Engineer: What is the target, and where does the antibody sit on it?

Analyst: It is a FeoA family protein from Thermodesulfobacteriota, a family associated with ferrous iron uptake. The site spans strands, loops and a short stretch of helix. Structures and binding effects here are all computed, with nothing made or measured.

Engineer: The target sequence is: MKRMSLADLQRGKKYLITGYRETVSGYGDKLFKMGFVEGTPVQLAPVALKDPVVVEVRGSRIALRKNEAQLVYVKEVSDA

The starting Fv, our first template, numbered sequentially along each chain, is: VH: QVQLQQSDAELVKPGASVKISCKASGYTFTFHLMHWVKQKPEQGLEWIGYINPYSGYTKYNEKFKGKATLTADKSSSTAYMQLNSLTSEDSAVYFCKMGMQGYWGQGTTLTVSS VL: DIVMTQSQKFMSTSLGNRVSVTCKASQNVHEILAWFQQKPGQSPKTLIYSADIRQSGVPDRFTGSGSGTDFTLTINNVQSEDLAEYFCQQLLRPPYTFGGGTKLEIK

Co-folded model of the target and the binder:
């Protein structure tokens, strides 16, 4: 498994959204509207919870269930 | 399957404007950014900008601000790029491209000739 | 702007050989890099994204490697249809710049 998703974020690291797991009607639209757009920085919110996954994106904190988070692919970009 | 069908080649005079279209099919148009790329043989590939077809938000390479205007029509699943005040430097092949991972359109050749 | 450099403008090889196309970024782009193939008279086609992930339908003889500033596209067992120009592009931040390209010729 080479592709990391929002479900795999580690505390203290920074990521970039790079794509979506197989685009499906409804799921992609919902995630896109919530701001999970390709090229957008994301990181794990500073909370203790593992489920739901709470991510920071565009200055907002968004809670995602694990099965939603798995649909959004990321890559680590921590040192910039 | 994903297809980006671009409008036909254009031959235009300096000073004119042109609007290139990119009709998307095989995916939900509003789910992905639409990028535009310029190709000249000697200068290679240049990223022009993108449009978010859902919100209409655009991001431009500073080099193309004022030259290019990106729009999208959700109802026809079509993205557009207008190029203004054309000069011979604008003669190139222009591509639309879906997302960062990219399916590419077939290209639209623009020739600006006096 | 992040400058992407492909130092080899032309490369020549024989069928069945292994070739490597290199790309160097002026700044750390992490793994946010794509490779494209453009055959004569055609539009570009995405081969590799995120440095090492093959696009659907791309033969496994194409592999990408590298991170940070130094990236390589490797073509194993070169076929006649691999006659093309190969470009890298960084997708970390705008403007999303391309390398100058490497033309692969097959003798």
């Amino acid at each position: 498994m080479k592709r990391m998703s929002l479900a795999d974020l580690q505390r203290g690291k920074k990521y970039l959204i790079t794509g979506y797991r197989e685009t499906v009607s409804g799921y992609g639209d919902k995630l896109f509207k919530m701001g999970f757009v390709e090229g957008t920085p994301v990181q794990l919110a500073p909370v203790a919870l593992k489920d739901p996954v709470v991510v920071e994106v565009r200055g907002s904190r968004i809670a995602l269930r694990k099965n939603e988070a798995q649909l959004v692919y990321v890559k680590e970009v921590s040192d910039a | 399957q994903v297809q980006l069908q671009q409008s036909d080649a254009e031959l235009v005079k300096p000073g004119a404007s042109v609007k290139i279209s990119c009709k998307a099919s095989g995916y939900t148009f509003t789910f992905h950014l639409m990028h535009w790329v310029k190709q000249k043989p000697e200068q290679g590939l240049e990223w022009i900008g993108y449009i978010n077809p859902y919100s209409g938000y655009t991001k431009y390479n500073e080099k193309f601000k004022g030259k290019a205007t990106l729009t999208a029509d959700k109802s026809s699943s079509t993205a557009y790029m207008q190029l203004n005040s054309l000069t011979s430097e604008d003669s190139a092949v222009y591509f639309c491209k879906m997302g960062m991972q990219g399916y590419w359109g077939q290209g639209t050749t623009l020739t600006v000739s006096s | 702007d992040i400058v992407m450099t492909q130092s080899q403008k032309f490369m020549s090889t024989s069928l069945g050989n292994r070739v490597s196309v290199t790309c160097k970024a002026s700044q750390n782009v992490h793994e946010i890099l794509a490779w494209f193939q453009q055959k004569p008279g055609q539009s570009p086609k995405t081969l590799i994204y995120s440095a090492d992930i093959r696009q659907s339908g791309v033969p496994d003889r194409f592999t990408g490697s590298g991170s940070g500033t130094d990236f390589t596209l490797t073509i194993n067992n070169v076929q006649s249809e691999d006659l093309a120009e190969y470009f890298c592009q960084q997708l970390l931040r705008p403007p999303y710049t391309f390398g100058g390209g490497t033309k692969l010729e097959i003798k």

How do VH F31G, VL I32R and VL S50D together affect the favourability of binding?

Analyst: It is predicted to fall sharply, and no reliable pose emerges. In the template, VH Phe31 rests on target Gly28 and Asp29, VL Ile32 on target Leu16, Lys75 and Val77, and VL Ser50 on that same lysine. Arginine may suit that largely greasy, positive patch poorly, but no swap is isolated.

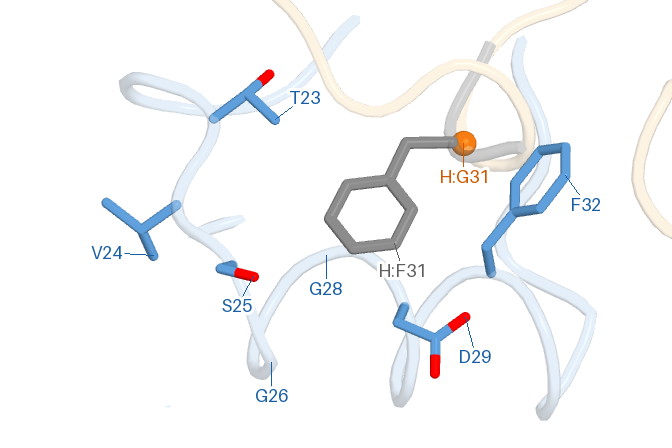
VH F31G overlaid on the template's pose near target Gly28 and Asp29, with the old side chain gray, the new orange and the target blue. Here and below, any dashes link polar atoms that lie close in one sampled model; the text follows the consensus of the predictions, so the two can differ.

Engineer: Does a design with VH F31W, VL D52Y and VL I53P gain or lose affinity?

Analyst: It loses much of its predicted affinity and has no dependable pose. Tryptophan adds bulk by target Asp29, tyrosine removes a charge near target Lys75, and proline replaces VL Ile53, which leans on target Arg3. Any could contribute.

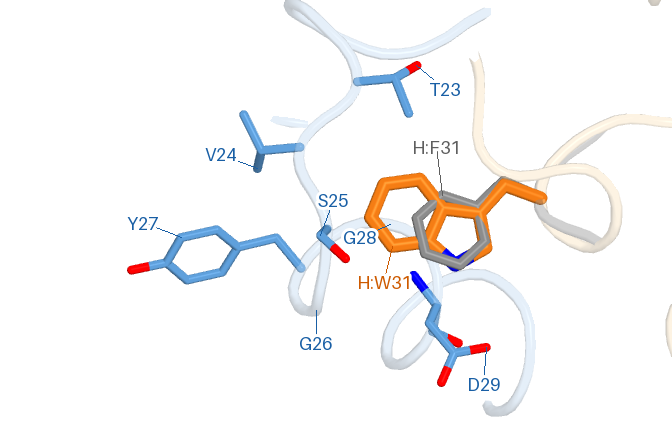
VH F31W on the template's pose, near target Gly28 and Asp29.

Engineer: Should VL D52Y alone go into affinity maturation?

Analyst: No, it is predicted to undermine binding badly and leaves the pose uncertain, so it could account for the previous result by itself. VL Asp52 only grazes target Lys75, so contacts explain little. Its small size or negative charge may matter.

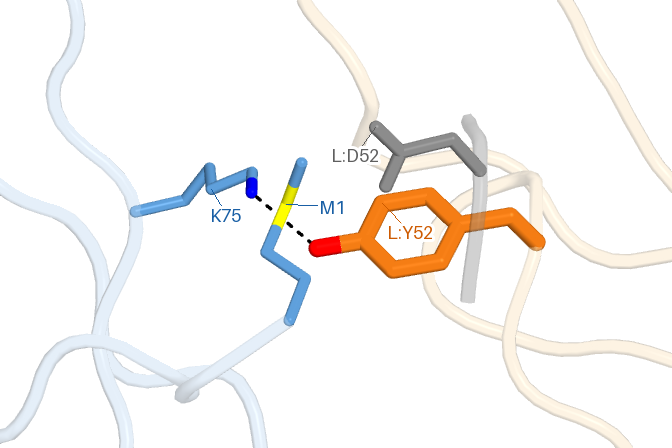
VL D52Y near target Met1 and Lys75.

Engineer: Is binding gained or reduced with VH M100F?

Analyst: Gained, the prediction says. Like methionine, this CDR-H3 phenylalanine packs against target Glu38 and keeps a backbone hydrogen bond to it, but it also covers target Gly39. Glycine has no side chain, so a flat ring can plausibly lie close. Although VH Phe31 slips off target Gly28, this becomes the template.

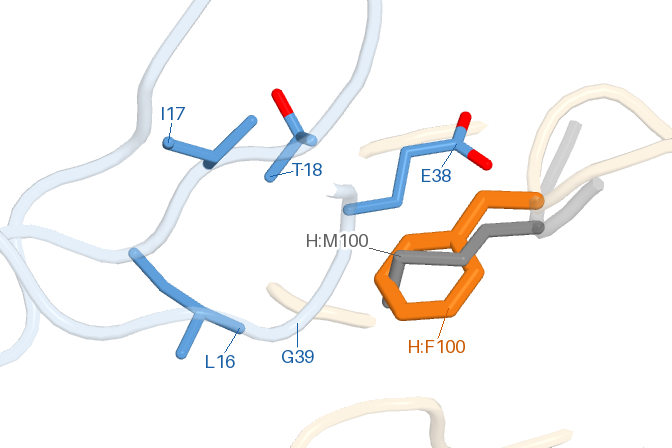
VH M100F beside target Thr18, Glu38 and Gly39.

Engineer: With VH Y54Q, does the binder become less sticky?

Analyst: Yes, far less in the prediction, with no trustworthy pose. VH Tyr54 in CDR-H2 lies against Phe32 and Lys33 of the target's helix. Glutamine probably cannot match a ring's broad contact with the phenylalanine and the lysine's hydrocarbon stem.

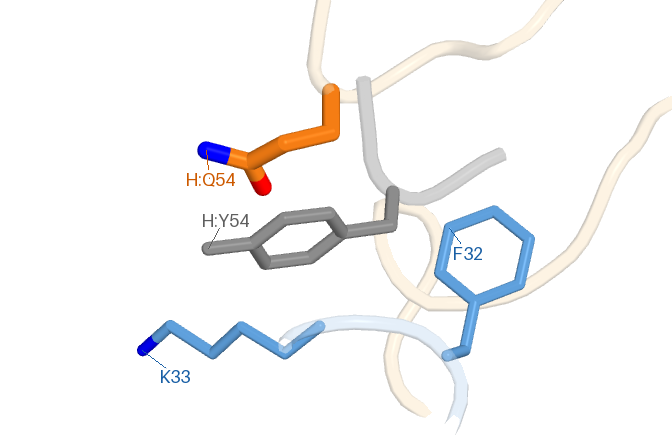
VH Y54Q beside target Phe32 and Lys33.

Engineer: If VL carried H30Y, Y49Q and I53E, would binding get stronger?

Analyst: Yes, it is expected to. VL Tyr30 gives up histidine's hydrogen bond to the backbone of target Val77, but still packs there, reaches Ser78 and hydrogen-bonds to Asp79. VL Glu53 adds salt bridges with target Arg3 and Lys75 to isoleucine's simple packing. These gains seem to outweigh framework VL Gln49 loosening tyrosine's hold on target Arg3. All three enter the template, sharing the credit.

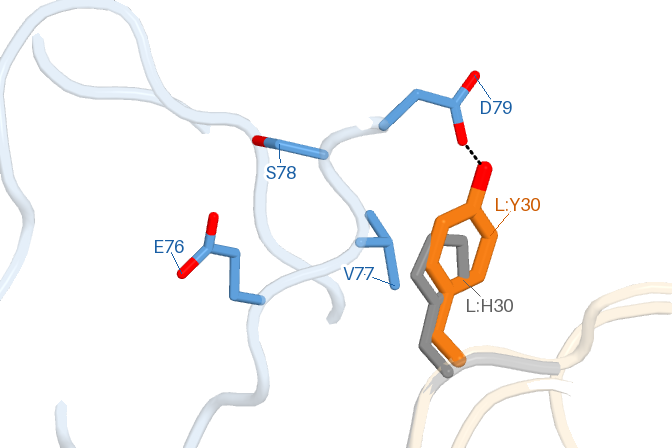
VL H30Y beside target Val77, Ser78 and Asp79.

Engineer: What do VH Y54V, VL D52N and VL E53F do to the favourability of binding?

Analyst: It drops steeply in the prediction, and the pose is unresolved. VL Asp52 now pairs with target Lys75, so the VL swaps strip both acids from the basic patch, while valine removes the ring against target Phe32. Each is a plausible cost.

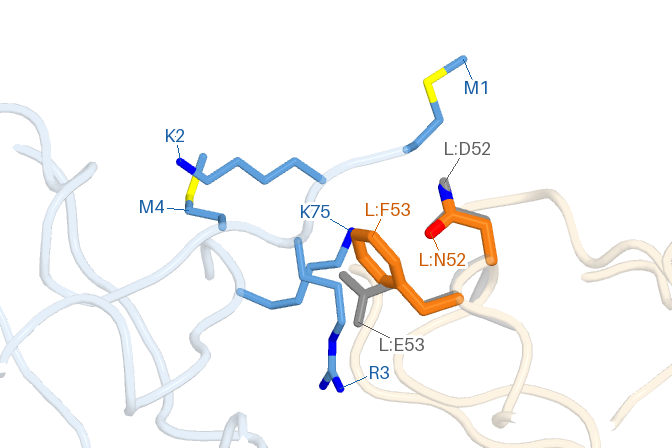
VL E53F and D52N on the template's pose, near target Arg3 and Lys75.

Engineer: Is affinity gained or lost with VH T30L, VL I32Q and VL S50Q?

Analyst: A large loss is predicted, with no settled pose. VH Thr30 merely brushes target Phe32. Glutamine at VL 32 brings a polar group to target Leu16 and Val77, and at VL 50 it may crowd target Lys75. Both designs altering this VL pair fare poorly, though neither isolates it.

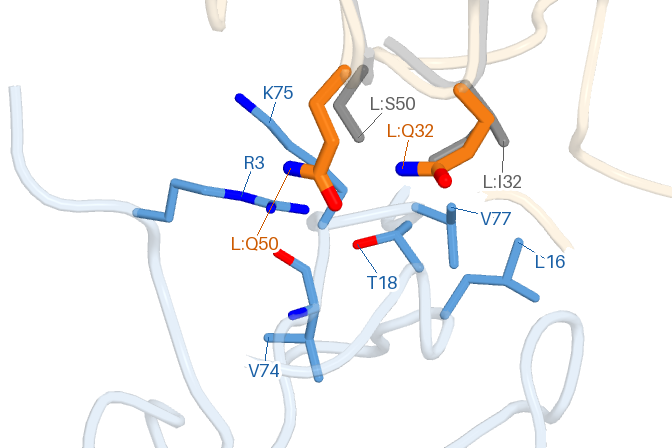
VL I32Q and S50Q on the template's pose, near target Leu16, Lys75 and Val77.

Engineer: Do VH F100N, VL Y30I and VL D52E belong in the maturation round?

Analyst: Not together: modelled binding is much weaker and the pose unreliable. Asparagine removes the ring over target Thr18, Glu38 and Gly39, and isoleucine cannot hydrogen-bond to target Asp79. Glutamate keeps the charge facing target Lys75 with a longer reach, but its own effect is hidden.

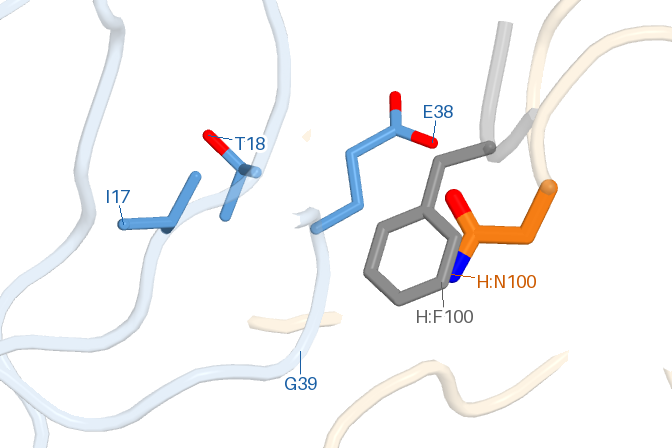
VH F100N on the template's pose, near target Thr18, Glu38 and Gly39.

Engineer: Is binding gained or reduced with VH F31R, VH F100L and VL E53I?

Analyst: Greatly reduced, by prediction, with no convincing pose. VH Phe31 in this template touches target Asp29, Phe32 and Lys33, and arginine might be repelled by that lysine. Leucine lacks a flat face for target Gly39, and isoleucine cannot form the salt bridges to target Arg3 and Lys75.

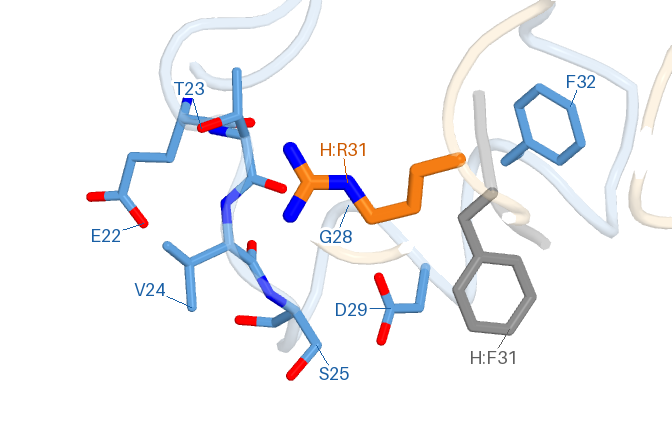
VH F31R on the template's pose, near target Asp29 and Phe32.

Engineer: Do VH F31N, VH Q101E and VL E31K make the binder less sticky?

Analyst: No, it is predicted to be stickier. VH Gln101 hardly touches the target, whereas glutamate forms a salt bridge with target Arg3. VH Asn31 retains only the contact with target Asp29, and VL Lys31 packs on target Lys75 without glutamate's salt bridge.

Elsewhere, VH Thr28 gains hydrogen bonds to the backbone of target Thr23, VH His32 shifts from that threonine to target Glu22, and VL Glu53 stops packing on target Arg3 but stays paired with it. The new bonds may outweigh the losses, and all three swaps join the template.

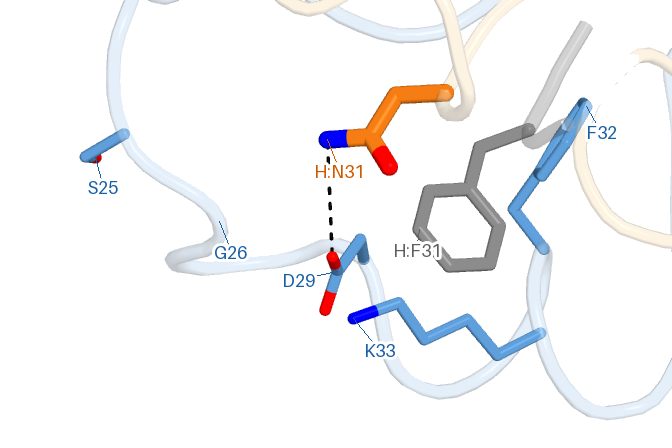
VH F31N near target Asp29, Phe32 and Lys33.

Engineer: Would VH T28S, VH E101Y and VL R54V strengthen binding?

Analyst: No, it is expected to weaken greatly, and the pose is in doubt. Tyrosine removes the charge paired with target Arg3, a plausible cause. Serine could in principle keep threonine's bonds to target Thr23, and VL Arg54 has no stable target contact to lose.

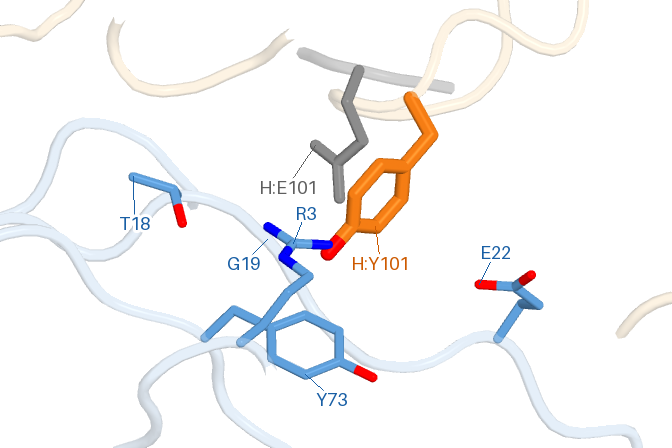
VH E101Y on the template's pose, near target Arg3 and Glu22.

Engineer: How does the favourability of binding respond to VH T28N, Y54E and F100T?

Analyst: It falls a long way in the prediction, leaving no credible pose. The rings against target Phe32 and Gly39 both go, and asparagine may disturb the bonds to target Thr23. Earlier results make the rings the likelier cause.

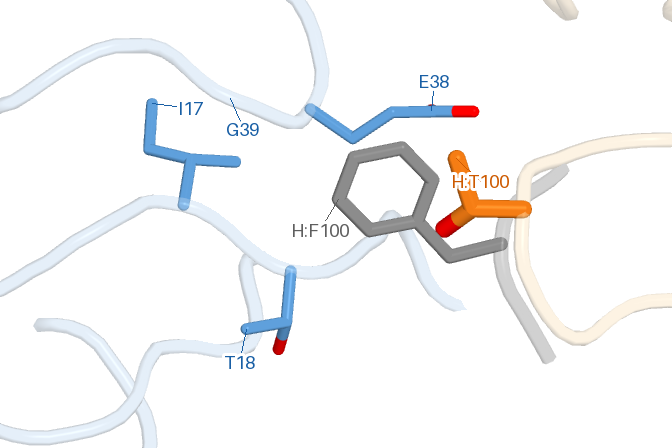
VH F100T on the template's pose, near target Thr18, Glu38 and Gly39.

Engineer: Does a design with VH Y50H, VL K31S and VL E53W gain or lose affinity?

Analyst: It loses predicted affinity, though it keeps a pose. VL Trp53 spreads over target Met1, Lys2 and Arg3, at the price of glutamate's salt bridges. VL Ser31 still touches target Lys75, while VH His50 drops tyrosine's faint contact with target Val37. VH Thr28 and His32 also let go of target Thr23 and Glu22. The added packing apparently cannot cover these losses.

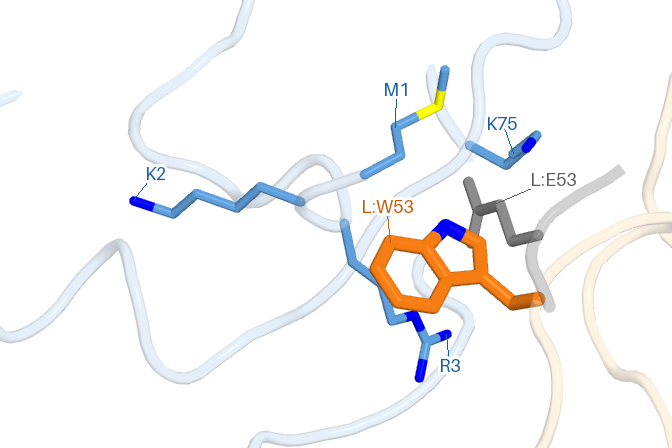
VL E53W near target Met1, Lys2, Arg3 and Lys75.

Engineer: Should VH L33V go into maturation?

Analyst: No, it is predicted to damage binding severely, with no secure pose. VH Leu33 nestles among target Phe32, Val37 and Glu38. Valine is also hydrophobic, but shorter and branched nearer the backbone, so it probably leaves a gap.

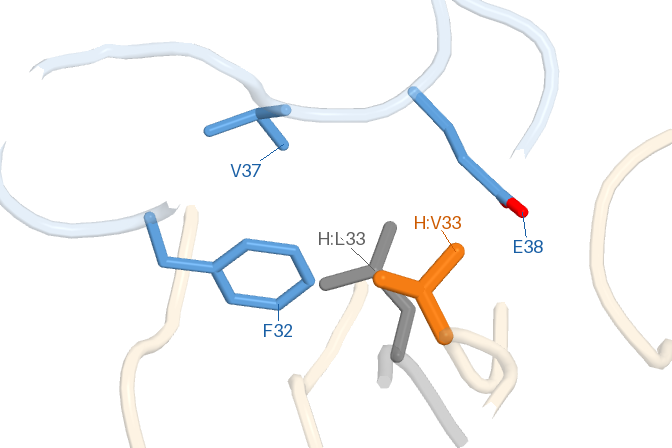
VH L33V beside target Phe32, Val37 and Glu38.

Engineer: Is binding gained or reduced with VH N52D?

Analyst: Heavily reduced in the prediction, and the pose is uncertain. VH Asn52 packs against target Phe32. Aspartate has nearly the same shape, which suggests the cost lies in placing a negative charge against that nonpolar ring.

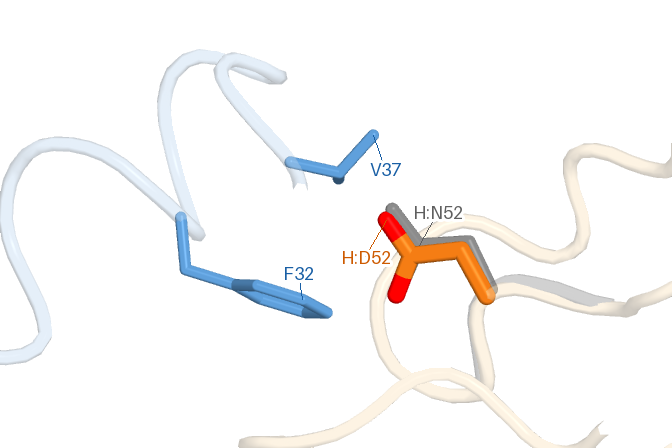
VH N52D on the template's pose, near target Phe32 and Val37.

Engineer: Which design comes out best?

Analyst: The template with VH F31N, M100F and Q101E and VL H30Y, E31K, Y49Q and I53E. It is predicted to bind far better than the start, with moderate confidence in its interface.

Its sequence is: VH: QVQLQQSDAELVKPGASVKISCKASGYTFTNHLMHWVKQKPEQGLEWIGYINPYSGYTKYNEKFKGKATLTADKSSSTAYMQLNSLTSEDSAVYFCKMGFEGYWGQGTTLTVSS VL: DIVMTQSQKFMSTSLGNRVSVTCKASQNVYKILAWFQQKPGQSPKTLIQSADERQSGVPDRFTGSGSGTDFTLTINNVQSEDLAEYFCQQLLRPPYTFGGGTKLEIK

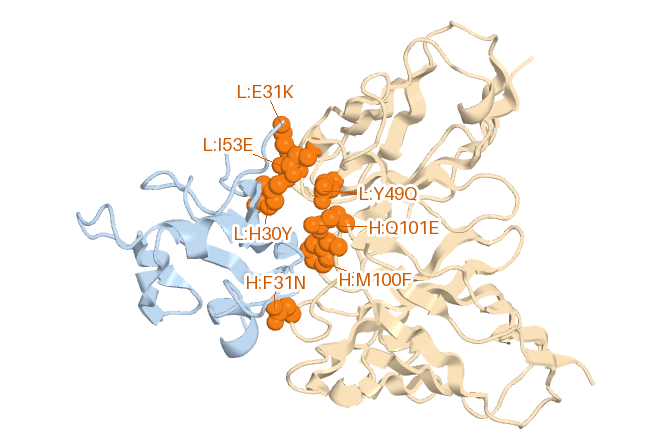
The final complex, with the target pale blue, the binder pale orange and side chains that differ from the start as orange spheres.

Engineer: So what does this target want from a binder?

Analyst: The predictions favor close packing around target Phe32 from VH Leu33, neutral Asn52 and aromatic Tyr54, a flat VH Phe100 over target Gly39, and a small acid, VL Asp52, by target Lys75. Single swaps support each of these.

On the weaker evidence of combined swaps, they favor acids at VL 53 and VH 101 for target Arg3, VL Tyr30 reaching target Asp79, VH Thr28 bonding to target Thr23, and hydrophobic VL Ile32 with small VL Ser50 around target Leu16 and Lys75. They argue against shortening VH Leu33, putting an acid against target Phe32, losing the rings at VH 54 and 100, or trading the acids at VL 52, VL 53 and VH 101 for uncharged bulk.